The target is a DUF982 domain-containing protein from an unclassified Mesorhizobium, possibly just one domain of it.

Target sequence: MTPAIEKTTLGAIVGIGLQMPDGSPVRLVDAAKVCWVVWPACIDDQAAVYLNEAEALYDLDRQIERETE

Starting nanobody, numbered sequentially along the chain: DVQLVESGGGLVQAGGSLRVSCAASGRTSSILSMGWFRQAPGKEREFVAAIRLYTGRTYYADSVKGRFTISRDSAKNTVYLQMNSLKPEDTAVYYCAAASIYSPGDVRDPDDYDYWGQGTQVTVSS

Predicted complex (target, then binder):
């Protein structure tokens, strides 16, 4: 179980039960916008959604650091 | 799609200092960490130092702690290894390596690195 990153769309994350980074619902007009999901190593932990790739990569790098320390 | 080029190796007397550099080019946005490994004749390749490019966390082998410092430039495309208080035991070919989002793992494990440079020779004379 390794942390992972997925590039997808806001419309797709609704289908798997995720929300906007601020917790608000995804609006239909935004469904095609790109986002990044960072999947945690522990299945019980919540995945994080980012609208900026660098922020997602920072989170991914931090999570890998914790798993390999 | 990522190329690593080491530079700065050479001959130095024991107690001296040397700085080696590794420049990454190509598709560098997928690189999460960079590290230095070394291999002396007749020995296995060993971990020296690594840095996670987004968090900035650094890692060192016990044999180099306090003597070597890994750092990166602000663009995160070049990493440096400052080697102080050099010993003859530090003589080796020094390799730069990079790990991508496709091989997230332990920065100390060479099998977790996707890209490798061709190496630069460091020779420490007594």
């Amino acid at each position: 179980m390794t942390p992972a990153i997925e590039k997808t769309t806001l419309g797709a994350i609704v289908g798997i039960g995720l929300q906007m980074p601020d917790g608000s619902p995804v609006r239909l007009v935004d469904a095609a916008k790109v986002c990044w999901v960072v999947w945690p190593a522990c299945i019980d932990d919540q995945a994080a959604v980012y609208l900026n790739e660098a922020e997602a990569l920072y989170d991914l790098d931090r999570q890998i650091e914790r798993e390999t320390e | 799609d990522v190329q690593l080029v080491e530079s700065g190796g050479g001959l130095v007397q024991a107690g001296g200092s040397l700085r080696v550099s590794c420049a990454a080019s190509g598709r560098t946005s997928s690189i999460l960490s960079m590290g230095w490994f070394r291999q002396a004749p007749g020995k296995e390749r060993e971990f020296v130092a690594a840095i996670r490019l987004y968090t900035g966390r650094t890692y060192y082998a016990d044999s180099v702690k306090g003597r070597f410092t890994i750092s990166r430039d602000s663009a995160k495309n070049t990493v440096y290894l400052q080697m102080n208080s050099l010993k003859p035991e530090d003589t080796a070919v020094y390799y730069c390596a990079a790990a991508s989002i496709y091989s997230p793992g332990d920065v100390r494990d060479p099998d977790d690195y996707d890209y490798w440079g061709q190496g630069t020779q460091v020779t420490v004379s007594s």

None of these binders has been made or tested; all structures and outcomes are computed predictions.

## Design 1: position 104

What does P104→L, in the binder's CDR3, do to the starting design?

Result: The modelled interface deteriorates. Leucine frees the backbone from proline's ring and offers a larger hydrophobic side chain, but neither version docks convincingly, so contacts cannot explain the difference. The starting design remains the running best.

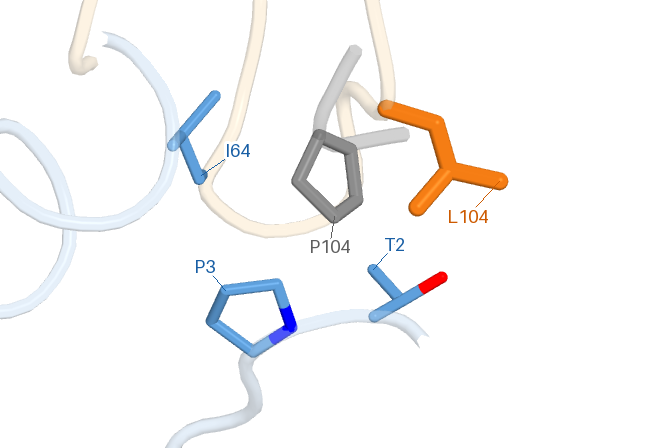
P104→L near target T2, P3 and I64, with the old side chain gray, the new one orange and target residues blue. Each close-up shows one of several predicted models, with close polar atoms joined by dashes; the description keeps to bonds found in a majority of the models.

## Design 2: position 55

What happens with T55→S in CDR2?

Result: The modelled interface deteriorates, and the change is dropped. Serine keeps threonine's hydroxyl but lacks its methyl group. With the binder's placement uncertain before and after, the loss cannot be traced to a contact.

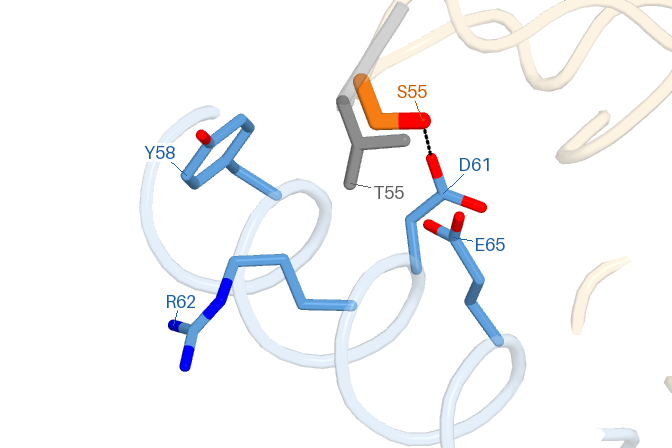
T55→S with target Y58, D61, R62 and E65.

## Design 3: position 56

How does G56→R, also in CDR2, fare?

Result: Relative to the start, the modelled interface deteriorates. A flexible glycine gives way to a long, positively charged residue, but no reliable pose emerges to show what it does. Glycine stays.

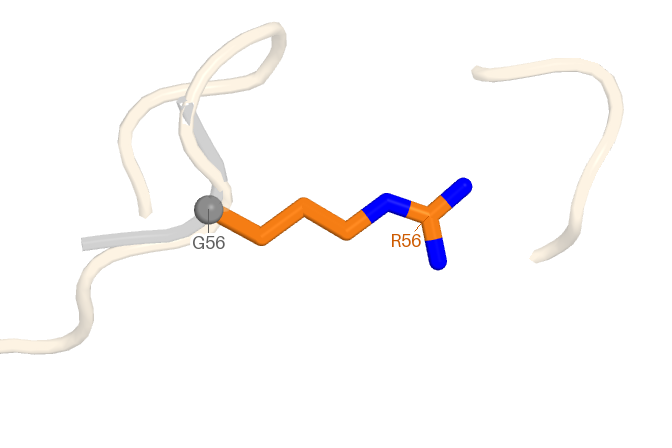
G56→R, with no target residue close enough to draw.

## Design 4: position 101

What is the effect of I101→L in CDR3?

Result: The modelled interface deteriorates. These side chains are equal in size and differ in where they branch. Shape may matter here, though two uncertain poses are weak evidence. Isoleucine is retained.

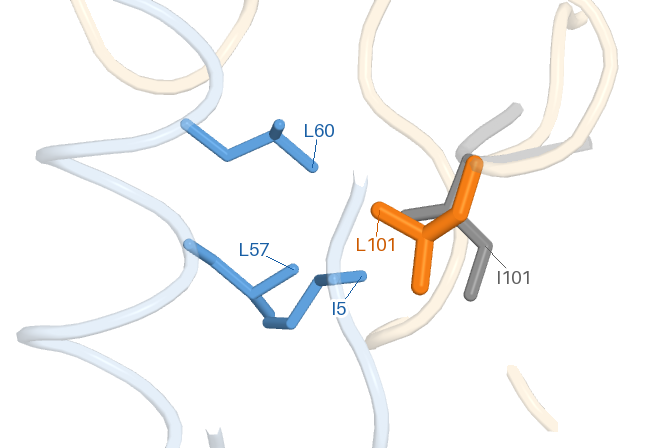
I101→L with target I5, L57 and L60.

## Design 5: positions 52, 59 and 104

What follows from R52→G and Y59→W in CDR2, together with P104→S in CDR3?

Result: The modelled interface deteriorates, and none is kept. The binder loses a positive charge, gains a larger aromatic ring and trades a rigid proline for a small polar residue. It still finds no dependable position on the target, and the three effects cannot be separated.

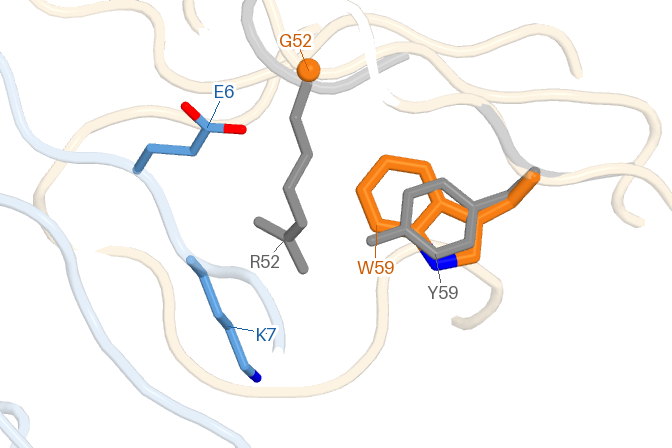
R52→G and Y59→W near target E6 and K7, with the old binder laid onto the new pose.

## Design 6: positions 57 and 108

How does the binder respond to R57→Y in CDR2 and R108→Q in CDR3?

Result: With this pair, the modelled interface deteriorates. Both changes remove positive charge, which could be unhelpful against an acidic target, but the docking is too uncertain to confirm that. Both arginines stay.

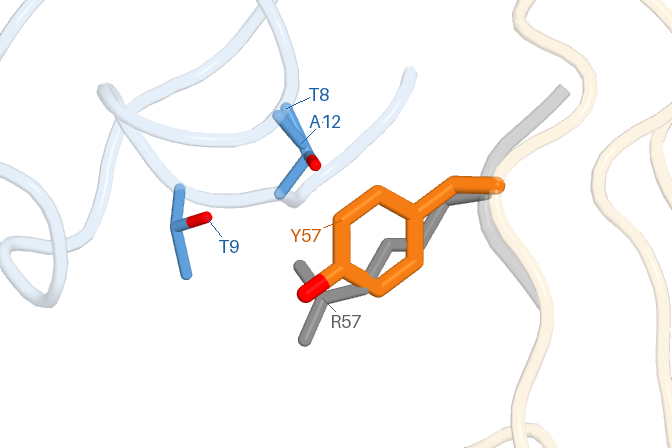
R57→Y near target T8, T9 and A12, with the old binder laid onto the new pose.

## Design 7: position 59

What does Y59→W do on its own?

Result: The modelled interface deteriorates. Tryptophan is bulkier than tyrosine and lacks its hydroxyl, but neither gives a trustworthy pose from which to read a cause. The starting design is still the running best.

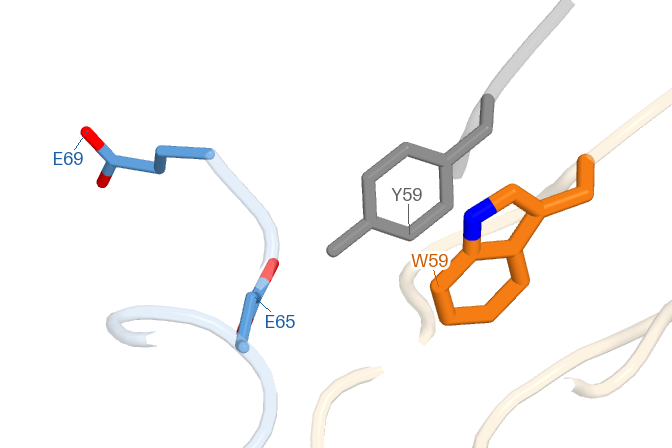
Y59→W with target E65 and E69.

## Design 8: positions 55, 59 and 106

What comes of T55→I and Y59→Q in CDR2, combined with D106→N in CDR3?

Result: The modelled interface improves, and this becomes the running best. A well-defined pose now appears along the target's C-terminal helix. Binder I55 rests against target Y58, D61, R62 and E65, and its backbone hydrogen-bonds to D61. Binder Q59 hydrogen-bonds to target E69, just beyond the helix, and binder N106 to the backbone of target T68.

Each change makes chemical sense. Isoleucine can cover an aromatic ring and the carbon stems of charged side chains, glutamine can donate a hydrogen bond to a carboxylate, and asparagine removes a negative charge near an acidic surface. Because they arrive together, no single one can take the credit.

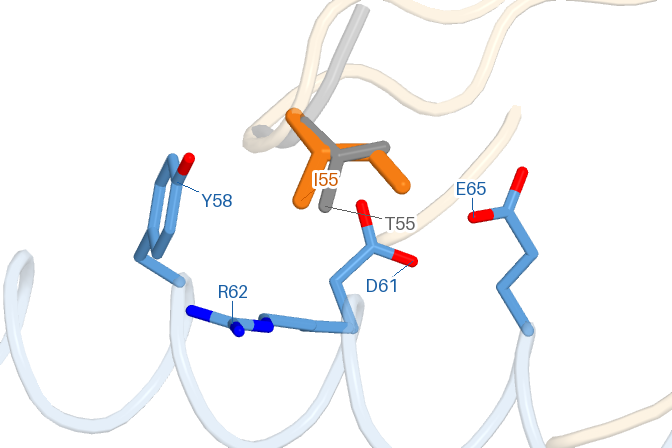
T55→I with target Y58, D61, R62 and E65.

## Design 9: position 99

What does A99→Q in CDR3 do to the running best?

Result: The modelled interface improves, so Q99 is carried forward. Neither alanine nor glutamine makes lasting contact with the target. Elsewhere, however, binder L32 now lies against target D61, and binder R52 against target I64. The larger side chain may act indirectly, by adjusting how the loops sit.

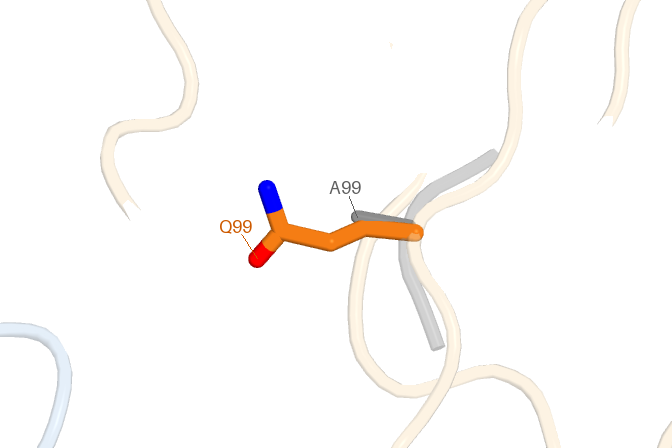
A99→Q, with no target residue near enough to show.

## Design 10: position 109

How does D109→N in CDR3 turn out?

Result: The modelled interface improves, and N109 joins the running best. Neither residue touches the target consistently, so contacts do not explain the gain. Removing a negative charge while keeping the shape may ease repulsion from the acidic helix.

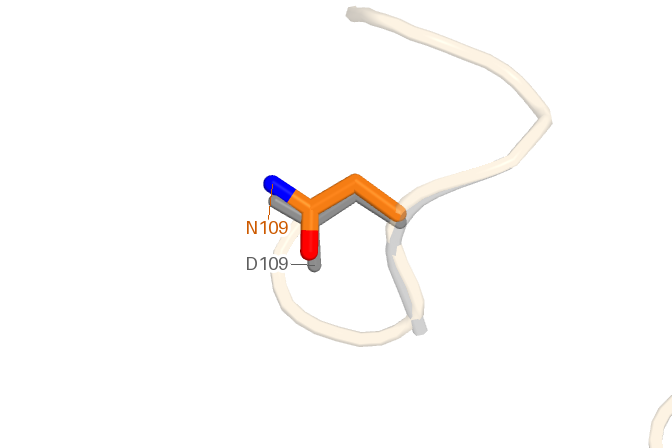
D109→N, with no target residue within drawing range.

## Design 11: positions 29 and 52

What happens when S29→P in CDR1 accompanies R52→D in CDR2?

Result: The modelled interface deteriorates sharply, and both are discarded. The pose is no longer reliable. In the running best, binder S29 only grazes target L57, whereas binder R52 lies along target D61, I64 and E65, forms salt bridges with D61 and E69, and hydrogen-bonds to T68. Aspartate would put a short, negative side chain among those acids. That is the likelier cause, although proline may also distort CDR1.

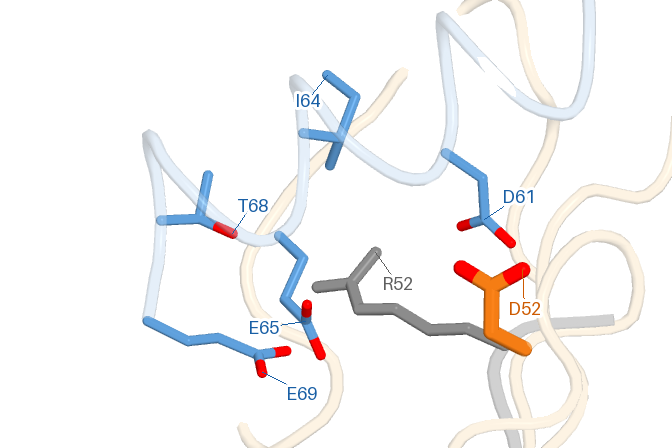
R52→D with target D61, I64, E65, T68 and E69, the variant laid onto the earlier design's pose.

## Design 12: positions 55, 101 and 105

What is the combined effect of I55→L in CDR2 with I101→R and G105→R in CDR3?

Result: The modelled interface deteriorates greatly, and the running best stands. The binder loses its defined placement. Leucine reshapes the side chain that fitted against target Y58, D61, R62 and E65. Binder I101 had nestled against target I5 and L57, a hydrophobic patch likely to suit arginine poorly. Binder G105 had just brushed target I64 and T68, where a long side chain may lack room. Any of these could contribute.

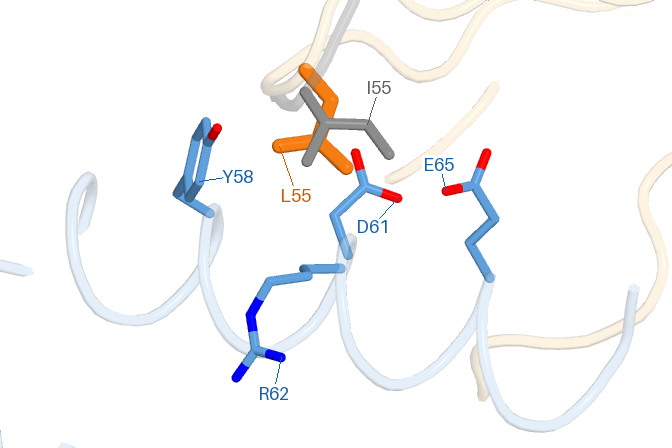
I55→L with target Y58, D61, R62 and E65, the variant laid onto the earlier design's pose.

## Design 13: positions 32 and 53

How do L32→Y in CDR1 and L53→I in CDR2 fare together?

Result: The modelled interface deteriorates by a wide margin, and both leucines stay. No convincing pose remains. Binder L32 had sat against target L60 and D61, while binder L53 made only glancing contact with D61. Tyrosine may be too large for that space, or isoleucine's branching may disturb CDR2; this design cannot distinguish the two.

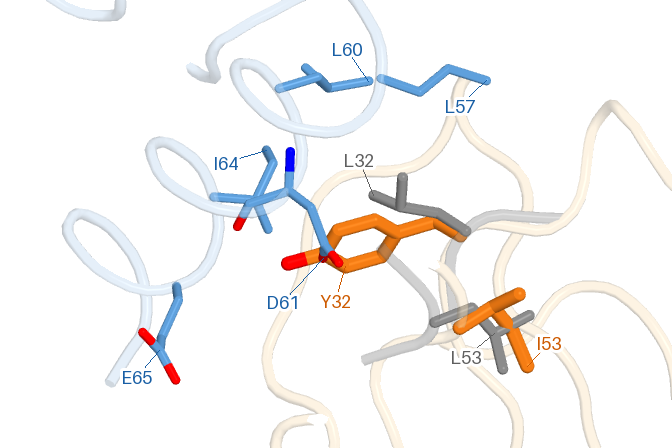
L32→Y and L53→I with target L57, L60, D61, I64 and E65, the variant laid onto the earlier design's pose.

## Design 14: position 106

What does N106→K in CDR3 bring?

Result: The modelled interface deteriorates, so asparagine is kept. Binder N106 hydrogen-bonds to the backbone of target T68, whereas lysine merely leans on that residue. Binder R52 also loses its packing against target I64. A short amide seems to fit this end of the helix better than a long cation, despite the acids nearby.

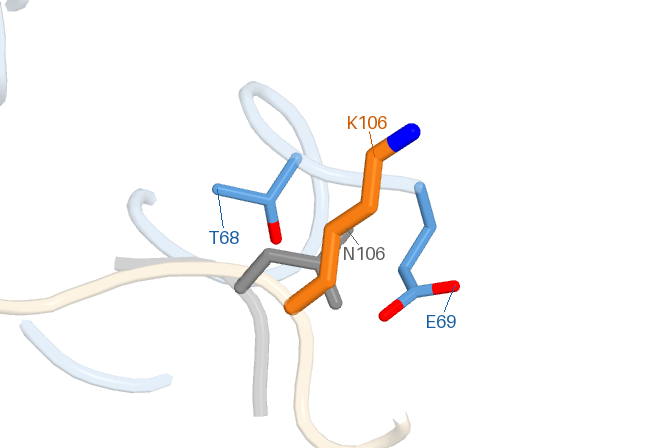
N106→K with target T68 and E69.

## Design 15: positions 56 and 114

What happens when G56→R in CDR2 is paired with D114→A in CDR3?

Result: The modelled interface improves, and both enter the running best. Neither position makes persistent contact with the target, before or after. Both changes make the binder more positive, which may complement the acidic helix from a distance. G56→R alone was unfavorable in design 3, but that binder had no settled pose, so the comparison cannot show which change helps here.

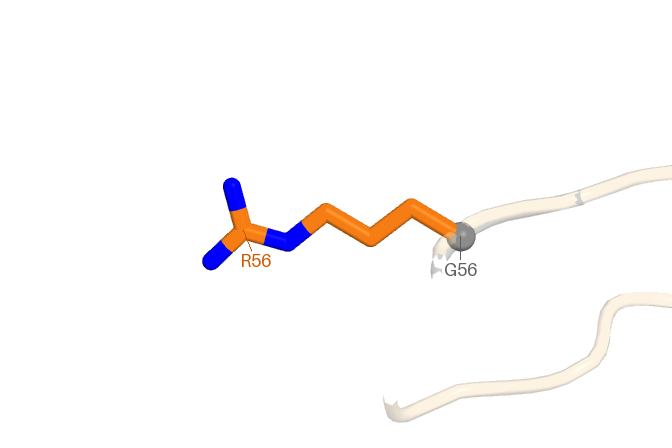
G56→R, with no target residue close enough to appear.

## Design 16: positions 33, 52 and 105

What results from S33→R in CDR1, R52→A in CDR2 and G105→L in CDR3?

Result: The modelled interface deteriorates severely, and all three are rejected. The docking becomes uncertain. Alanine cannot make the salt bridges from binder R52 to target D61 and E69, and an arginine at binder position 33, where serine skimmed D61, does not rescue this combination. Leucine also adds bulk where binder G105 lay close to target I64 and T68. The individual costs are unknown.

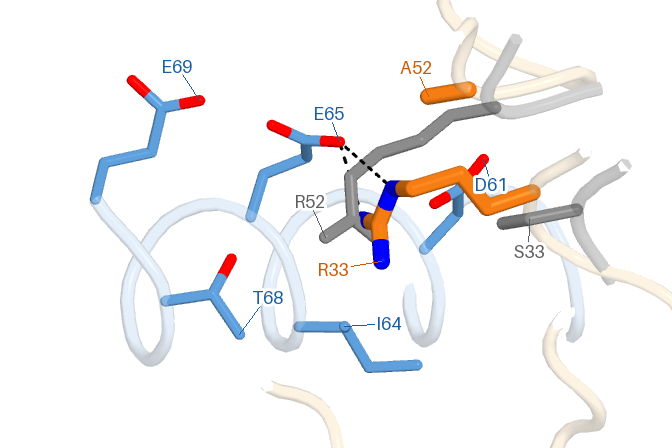
R52→A and S33→R with target D61, I64, E65, T68 and E69.

## Design 17: position 52

What does R52→H do as the only change?

Result: The modelled interface deteriorates steeply, and arginine stays. This change alone is enough to unsettle the pose. Histidine is shorter and mostly uncharged at neutral pH, so it probably cannot bridge target D61 and E69 while also reaching T68. A need for both length and positive charge fits the designs carrying glycine, aspartate or alanine here too.

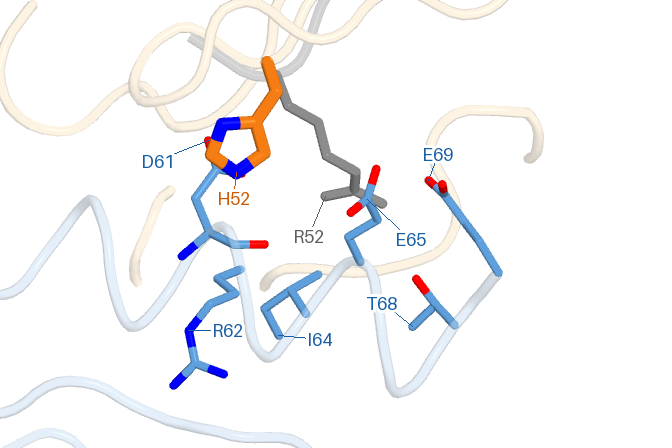
R52→H with target D61, R62, I64, E65, T68 and E69, the variant laid onto the earlier design's pose.

## Design 18: position 32

How does L32→I in CDR1 compare?

Result: The modelled interface deteriorates, and leucine is retained. The binder still docks, but its contacts shift. Binder L32 touches target L60 and D61, whereas isoleucine touches D61 and I64. Binder I101 leaves target L57 and gains L60, and binder R52 loses its packing on target I64. A new backbone hydrogen bond from binder L53 to target D61 and a new contact between binder P104 and target T2 do not compensate. Leucine's shape appears to seat the surrounding loops better.

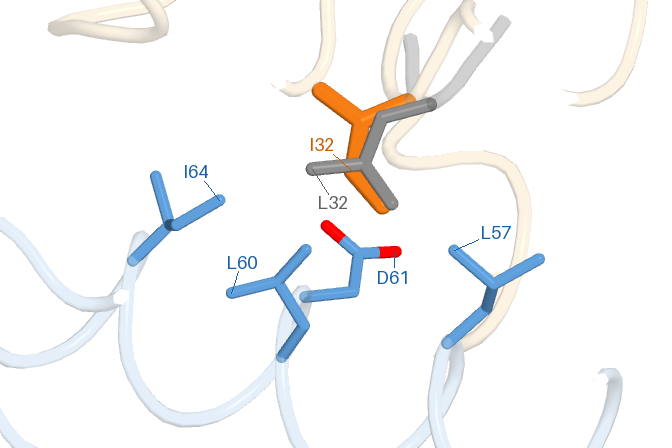
L32→I with target L57, L60, D61 and I64.

## Design 19: positions 57 and 101

What is the outcome of R57→N in CDR2 with I101→W in CDR3?

Result: The modelled interface deteriorates substantially, and neither change is kept. Asparagine still lies against target E65, but a hydrogen bond replaces the salt bridge made by binder R57. Tryptophan keeps binder I101's contacts with target I5 and L57 and adds L60. The lost charge pairing, an awkward fit of the large ring, or both may be responsible. Touching more of the target does not guarantee a better predicted interface.

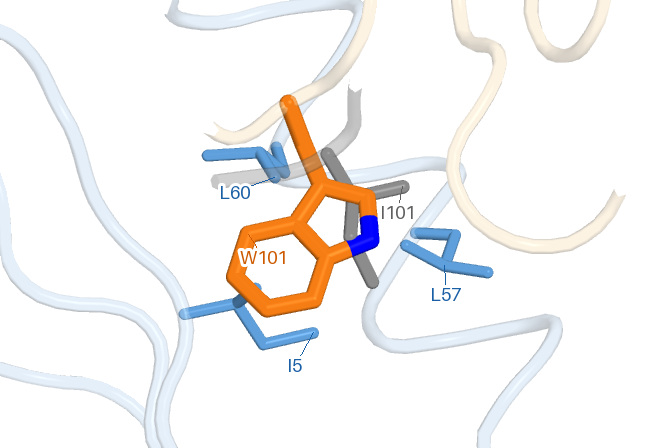
I101→W with target I5, L57 and L60.

## The final design

The overall best is design 15, which carries T55→I, G56→R, Y59→Q, A99→Q, D106→N, D109→N and D114→A. Its modelled interface is far better than that of the start, and its pose is predicted with confidence.

Final sequence: DVQLVESGGGLVQAGGSLRVSCAASGRTSSILSMGWFRQAPGKEREFVAAIRLYIRRTQYADSVKGRFTISRDSAKNTVYLQMNSLKPEDTAVYYCAAQSIYSPGNVRNPDDYAYWGQGTQVTVSS

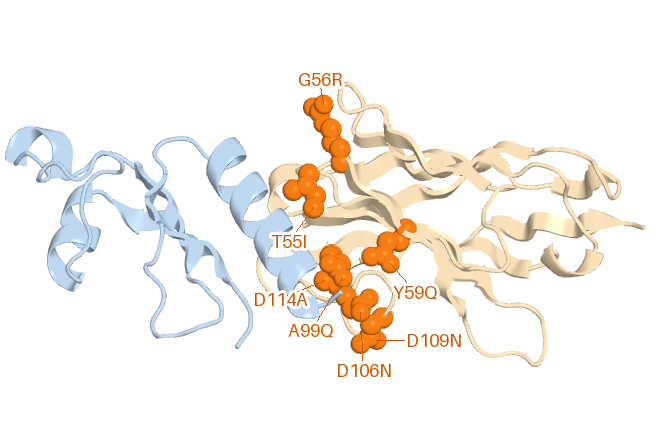
The whole final complex, with the target pale blue, the binder pale orange and the side chains that differ from the start as orange spheres.

## What this target wants from a binder

The predictions favor a binder that follows the target's C-terminal helix and pairs positive side chains with its acids. Binder R52 has the clearest support, bridging target D61 and E69, hydrogen-bonding to T68 and packing along I64. Binder R57 adds a salt bridge to target E65.

Around these charges, the models favor close-fitting hydrophobic residues: binder L32 against target L60 and D61, I101 against I5 and L57, and P104 against I64. Binder Y54 and I55 cover target Y58 and its neighbors, and both hydrogen-bond to D61 through their backbones. At the helix's end, neutral amides suit the site, with binder Q59 reaching target E69 and binder N106 the backbone of T68. Away from the contacts, the predictions favor glutamine at binder position 99 and less negative charge overall.

They argue against replacing binder R52, putting lysine at 106, or assuming that leucine and isoleucine are interchangeable at 32. Bulkier residues at binder positions 32, 101 and 105, and loss of the charge at 57, also look unfavorable, though they were tried only alongside other changes.